The target is a BON domain-containing protein from Betaproteobacteria.

Target sequence: MKKTSLILLCSVFLFTACSTTPGQEAKAPSDPKLTGVALAAAVKGSLDNDLALQKFNLKVKAKDADVTIEGAVDEGEQIALAGMIAEKVKGVRYVDNKIDAKN

Starting binder sequence: PSSSDIKELKEILDIAREALRTGEVKEAKRILEVRIEALIEVLEQDPSDKAINAVDALERVMIIVLALGSTGNDEKHLKFMIKKLKKIIKALQ

Co-folded model of the target and the binder:
Amino acid sequence: MKKTSLILLCSVFLFTACSTTPGQEAKAPSDPKLTGVALAAAVKGSLDNDLALQKFNLKVKAKDADVTIEGAVDEGEQIALAGMIAEKVKGVRYVDNKIDAKN
Amino acid sequence: PSSSDIKELKEILDIAREALRTGEVKEAKRILEVRIEALIEVLEQDPSDKAINAVDALERVMIIVLALGSTGNDEKHLKFMIKKLKKIIKALQ
């Protein structure tokens, strides 16, 4: 009774706690900083969620906490917007904004 | 748009050019935010197609101004801003 009940309760509560409250951060809960791939994916997601920028399918690379954005947009303010969006992503230290525009 | 609106645009352009030349971006950003917003408010009272188009273009310039002083790229941003301001001035003349 005592050994089996205690082990089962601990396992169930640990899984529930991990998935319910901090689940928003579960993908990187124990890593003190995002890796390049995970950070690039987060930045890419933010750019693709922006209605003005999603059509450009901008490319994102990251090395440690330094992000590079590449691609082409229509107007110079779209370059600025992409940089500001990327800078606000948690874990980004520096944005190398290599996006080009003719206008 | 009036001759005073075009004069204000030329002064805004000069502020952007000076910021590009000196690299002094923080004060230029502050001044540009205030003056461009004030000019947009003035031009919003003008129903002409030229003023409507100028407001739209100035709102896009403001996006660039807000990016100044962040991580890198101030020179690139100022160059695009100057290019847009020149186009707005040309369209109003």

All structures and binding outcomes described here are computed predictions, not measurements.

The first candidate modifies the binder through F80V, and its predicted affinity for the target falls. In helix 4 of the binder, F80 lies against target G76, I79, A101 and N103, whereas valine reaches only G76. Binder I64 also loses contact with G76, and binder K83 loses its hydrogen bond to the backbone of target K102. The short, branched side chain probably covers too little of this surface. The starting design remains the template, the best design so far, on which each candidate is built and against which it is judged.

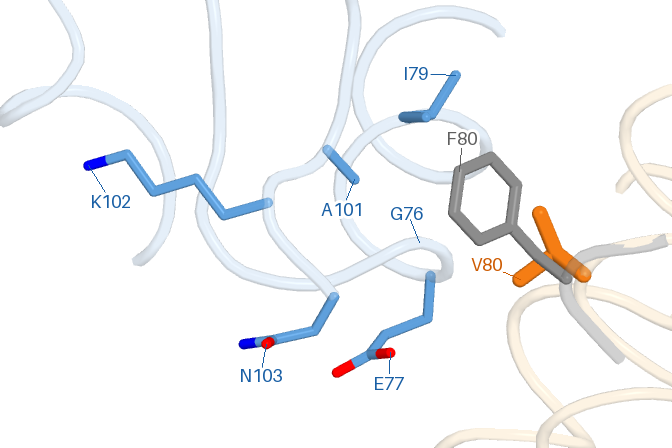
F80V near target G76, I79, A101 and N103, with the old side chain in gray, the new one in orange and target residues in blue. The close-ups each come from a single predicted structure, whose polar contacts are dashed; the discussion ignores those that don't recur across predictions.

F80H, compared with the template, is predicted to enhance affinity. Histidine keeps the contacts with target G76 and I79 but gives up A101 and N103, and the K83 hydrogen bond again disappears. The contacts alone do not explain the gain, although a smaller, more polar ring may suit a site bordered by polar groups while still covering I79. F80H is carried forward.

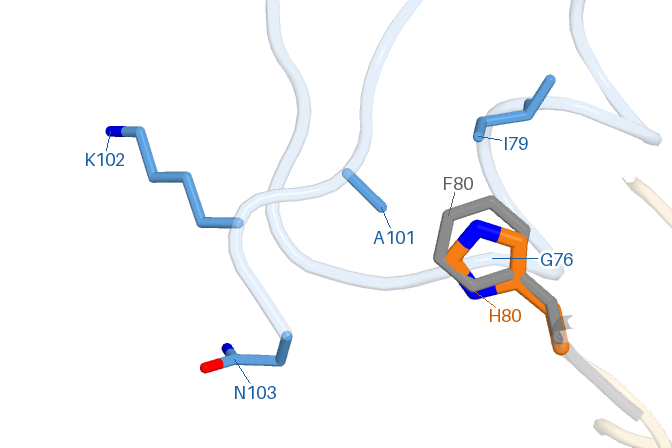
F80H with target G76, I79, A101 and N103.

With H77T included, the binder is expected to underperform the template by a wide margin. H77, in helix 4, rests against target I79 and A80, and with threonine in its place the binder cannot be positioned reliably. Threonine is shorter and less favorable in a helix, so it may leave this hydrophobic patch poorly covered. H77 is retained.

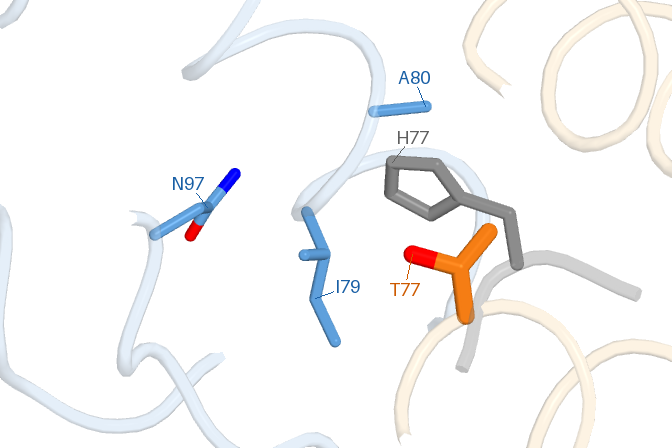
H77T with target I79, A80 and N97.

The prediction for R60K places it about level with the template. R60, in helix 3, both lies against target E77 and forms a salt bridge with it. Lysine keeps the contact without the bridge, which suggests that a long, positively charged side chain suffices near this glutamate. The template keeps R60.

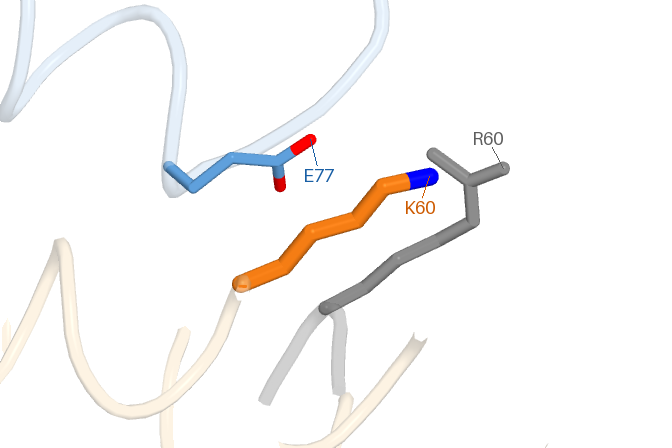
R60K with target E77.

The next candidate introduces I64R and L66I, and predicted affinity drops sharply. Both positions are in helix 3, where I64 sits against target G76 and E77 and L66 only grazes target M84. No dependable binding mode emerges. A long, charged arginine may be hard to accommodate where isoleucine fits closely against the target helix, but its effect cannot be separated from that of L66I. Neither substitution is kept.

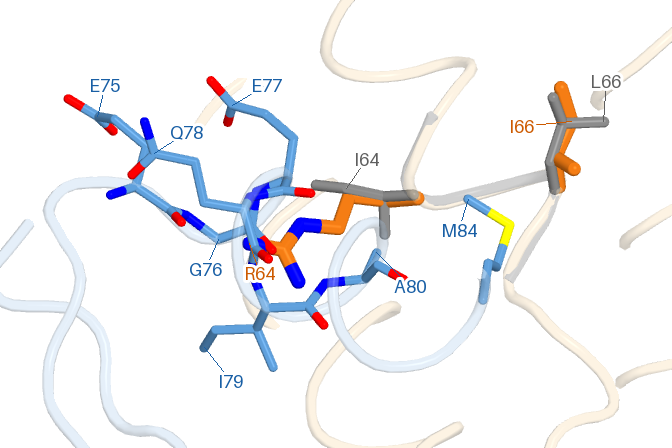
I64R and L66I, overlaid on the earlier design's pose, with target G76, E77 and M84.

Relative to the template, T71S with K87R is predicted to strengthen binding. In the loop before helix 4, T71 hydrogen bonds to target E87 and the backbone of V95, and leans on E87 and Y94. Serine exchanges these interactions for a hydrogen bond from its own backbone to Y94. In helix 4, binder K87 has no lasting target contact, and arginine just brushes target N103. The loop may settle differently against the target strand, but the contacts give no clear reason for the gain or for crediting either change. Both enter the template.

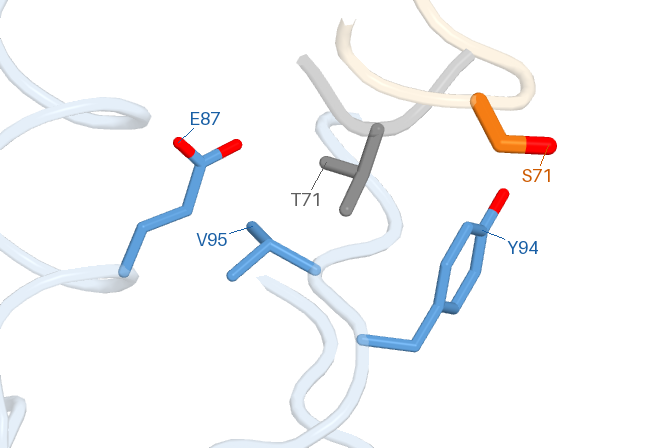
T71S with target E87, Y94 and V95.

A binder carrying L66S and A67V is expected to bind more weakly than the template. In helix 3, serine 66 grazes target M84 much as leucine does, and valine 67 meets target A80 and M84 as alanine does. Nearby, binder S70 loses its hydrogen bond to target E87. The bulkier valine may displace the adjoining loop, or serine may weaken the helix. The template is unchanged.

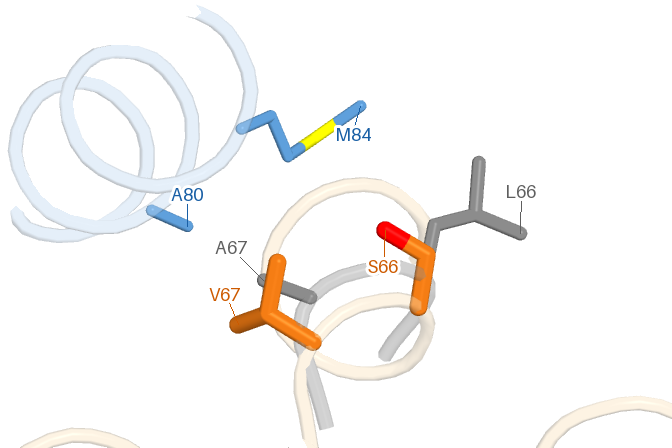
A67V and L66S with target A80 and M84.

R60H with H80W ranks far below the template in predicted affinity. Histidine 60 still touches target E77, but a hydrogen bond replaces the salt bridge. Tryptophan 80 adds target N103 to the G76, I79 and A101 that H80 contacts in this template, while binder K83 loses N103. The loss of positive charge at 60, crowding by the large ring, or both could be responsible, and a broader footprint at 80 is evidently no guarantee of improvement. The pair is discarded.

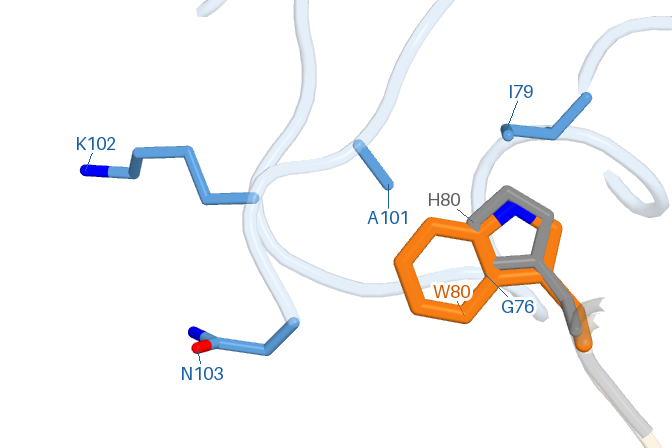
H80W with target G76, I79, A101 and N103.

R60Y and K76F are introduced together, and modelled affinity falls steeply. In the template, R60 pairs with target E77, while K76 in helix 4 runs along target I79 and hydrogen bonds to the backbone of N97 and I99. The candidate has no reliably predicted placement. Both substitutions remove a positive charge facing an acidic region, and phenylalanine cannot donate the hydrogen bonds that lysine does, so either could contribute. Neither is adopted.

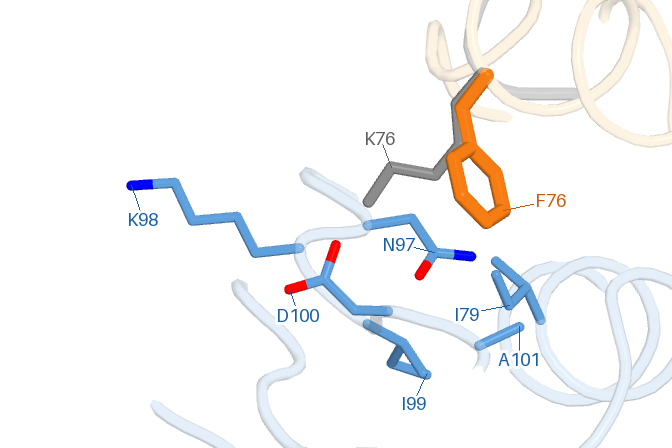
K76F, overlaid on the earlier design's pose, with target I79, N97 and I99.

S71A with K76Y is predicted to reduce affinity greatly. The model cannot settle on a bound arrangement. Binder S71 bonds to target Y94 through its backbone, which alanine could in principle also do. Tyrosine 76, however, is a poor mimic of the flexible lysine that reaches the backbone of target N97 and I99. This makes K76Y the likelier cause, although it is not tested alone. The template stands.

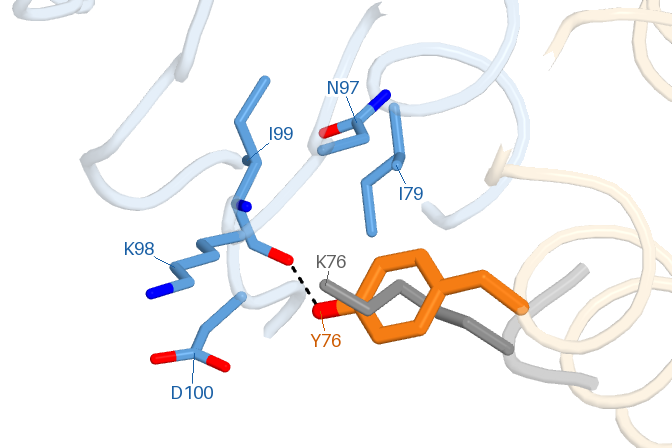
K76Y with target I79, N97 and I99.

When G72P is included, the binder is expected to outbind the template. G72, at the start of helix 4, makes only a glancing contact with target Y94, whereas proline rests against it. Proline offers a nonpolar ring to the aromatic side chain and is well tolerated in the first turn of a helix, where it may also stiffen the junction with the loop. G72P is carried forward.

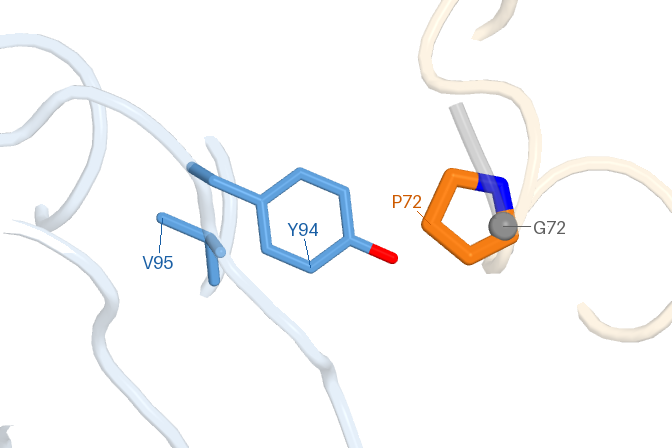
G72P with target Y94 and V95.

The prediction for K76Y with K83A puts the pair well beneath the template. K83, further along helix 4, touches target N103 and hydrogen bonds to its backbone, and K76 engages target I79, N97 and I99. Once both lysines are replaced, the binder's position is again uncertain. Every candidate with an aromatic residue at 76 behaves this way, which points to the importance of that lysine, although each carries a second change. Both lysines stay.

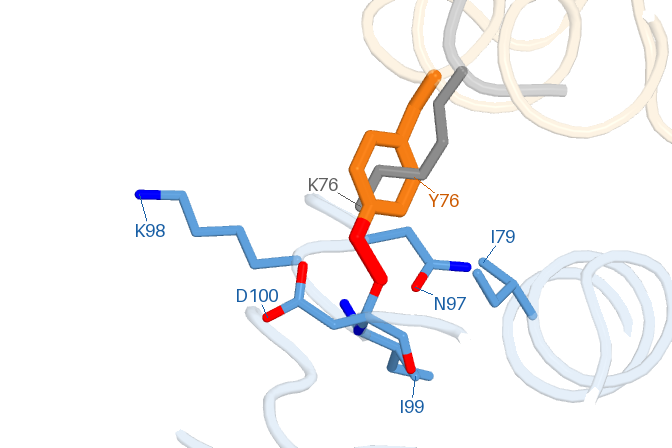
K76Y with target I79, N97 and I99.

G69N and M81A modify the binder next, and its predicted affinity rises. Loop residue G69 has no persistent target contact, but asparagine hydrogen bonds to target E87. Position 81, in helix 4, makes no lasting contact as either methionine or alanine. Binder K83 loses its hydrogen bond to target N103, and binder R87 loses a salt bridge that it forms with target E75 in the template. The new bond from the amide to E87 is a plausible source of the gain, but an indirect effect of M81A is not excluded. Both substitutions join the template.

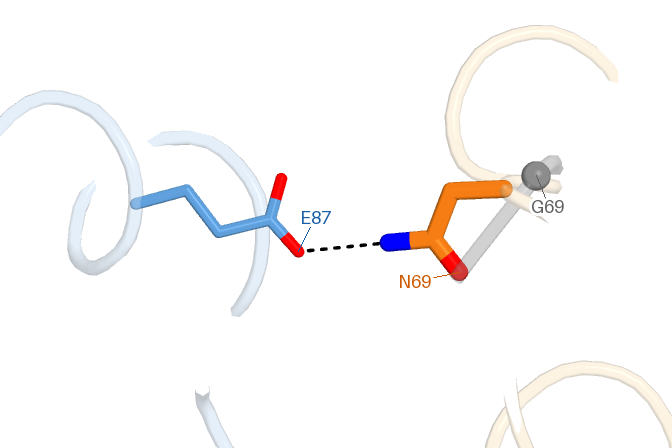
G69N with target E87.

Compared with the template, R60H with K83E is predicted to weaken binding substantially. Histidine 60 again trades the salt bridge with target E77 for a hydrogen bond, and glutamate 83 loses the contact that lysine makes with target N103. Together they make the binder less positive opposite target E75, E77 and D100, which probably worsens the electrostatic match. Neither is retained.

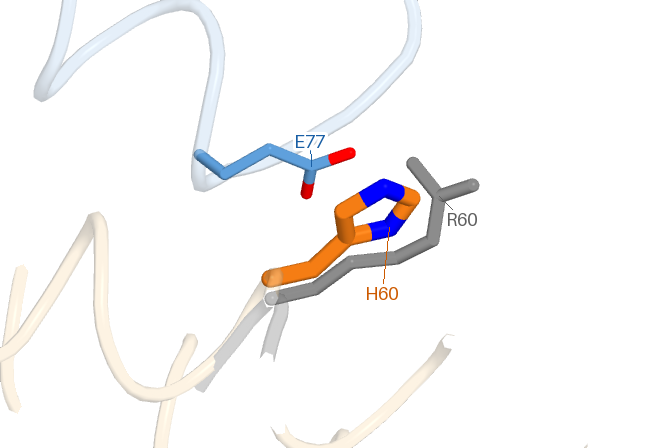
R60H with target E77.

With H80S, the binder is expected to fall far short of the template. Histidine covers target G76 and I79, whereas serine only skims G76. Binder N69 loses its hydrogen bond to target E87, and although binder S70 gains one to E87 and binder R87 regains its salt bridge with target E75, these do not compensate. As with valine, the side chain appears too short to cover I79. H80 remains in the template.

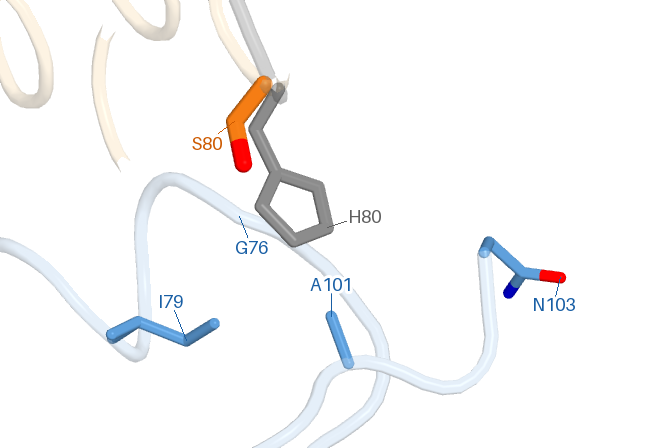
H80S with target G76, I79, A101 and N103.

A67N with H77I is placed far below the template in predicted binding. Binder A67 and H77 together cover target I79, A80 and M84, and the candidate yields no trustworthy model of the complex. Asparagine brings a larger, polar group to a nonpolar patch, while isoleucine, like threonine, replaces the flat ring at 77 with a β-branched side chain. Either may spoil the fit, and the pair is set aside.

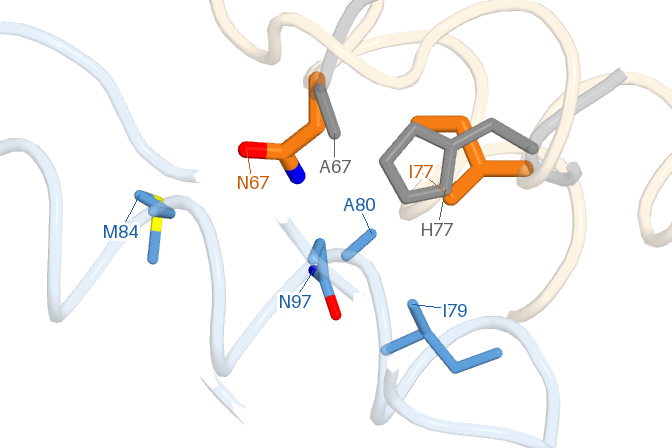
A67N and H77I with target I79, A80 and M84.

H80V and K84R are combined, and predicted affinity declines markedly. In the template, H80 contacts target G76 and I79, and K84 in helix 4 forms salt bridges with target E75 and E77. The candidate's placement is unresolved. Valine at 80 is already unfavorable in the starting design and is the more obvious suspect, since arginine preserves the charge at 84, but K84R may contribute. The template is kept.

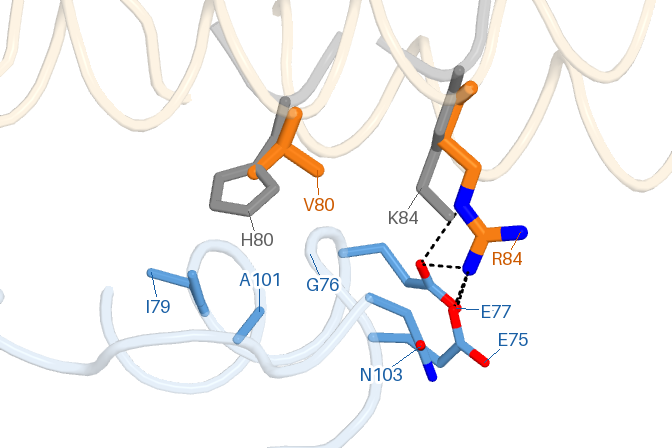
K84R and H80V with target E75, G76, E77 and I79.

The best design overall carries G69N, T71S, G72P, H80 in place of F80, M81A and K87R. It is predicted to bind far better than the starting design, and its interface is modelled with confidence.

Final binder sequence: PSSSDIKELKEILDIAREALRTGEVKEAKRILEVRIEALIEVLEQDPSDKAINAVDALERVMIIVLALNSSPNDEKHLKHAIKKLKRIIKALQ

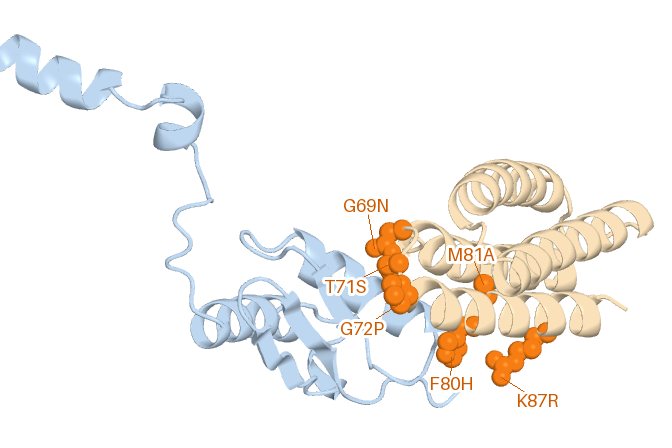
The final complex, with the target in pale blue, the binder in pale orange and side chains that differ from the start as orange spheres.

The predictions favor a binder that covers target G76, I79, A80 and M84 closely, using isoleucine at 64, alanine at 67 and histidines at 77 and 80. Single substitutions give the clearest evidence here: threonine at 77 and valine or serine at 80 are disfavored, and histidine at 80 is preferred to phenylalanine. Tryptophan at 80, arginine at 64 and larger residues at 67 also look best avoided, although they are tested only in pairs.

Around this patch, the predictions favor positive charge: arginine or lysine at binder position 60 for target E77, and K84 for target E75 and E77. Binder K76 appears to be needed to reach the backbone of target N97 and I99, alongside binder N73, which bonds to the backbone of V95 and N97. Aromatic residues at 60 or 76, and alanine or glutamate at 83, occur only in pairs predicted to bind much more weakly. Where the binder's loop meets helix 4, the models favor proline at 72 against target Y94 and, less certainly, a hydrogen bond donor such as asparagine at 69 for target E87.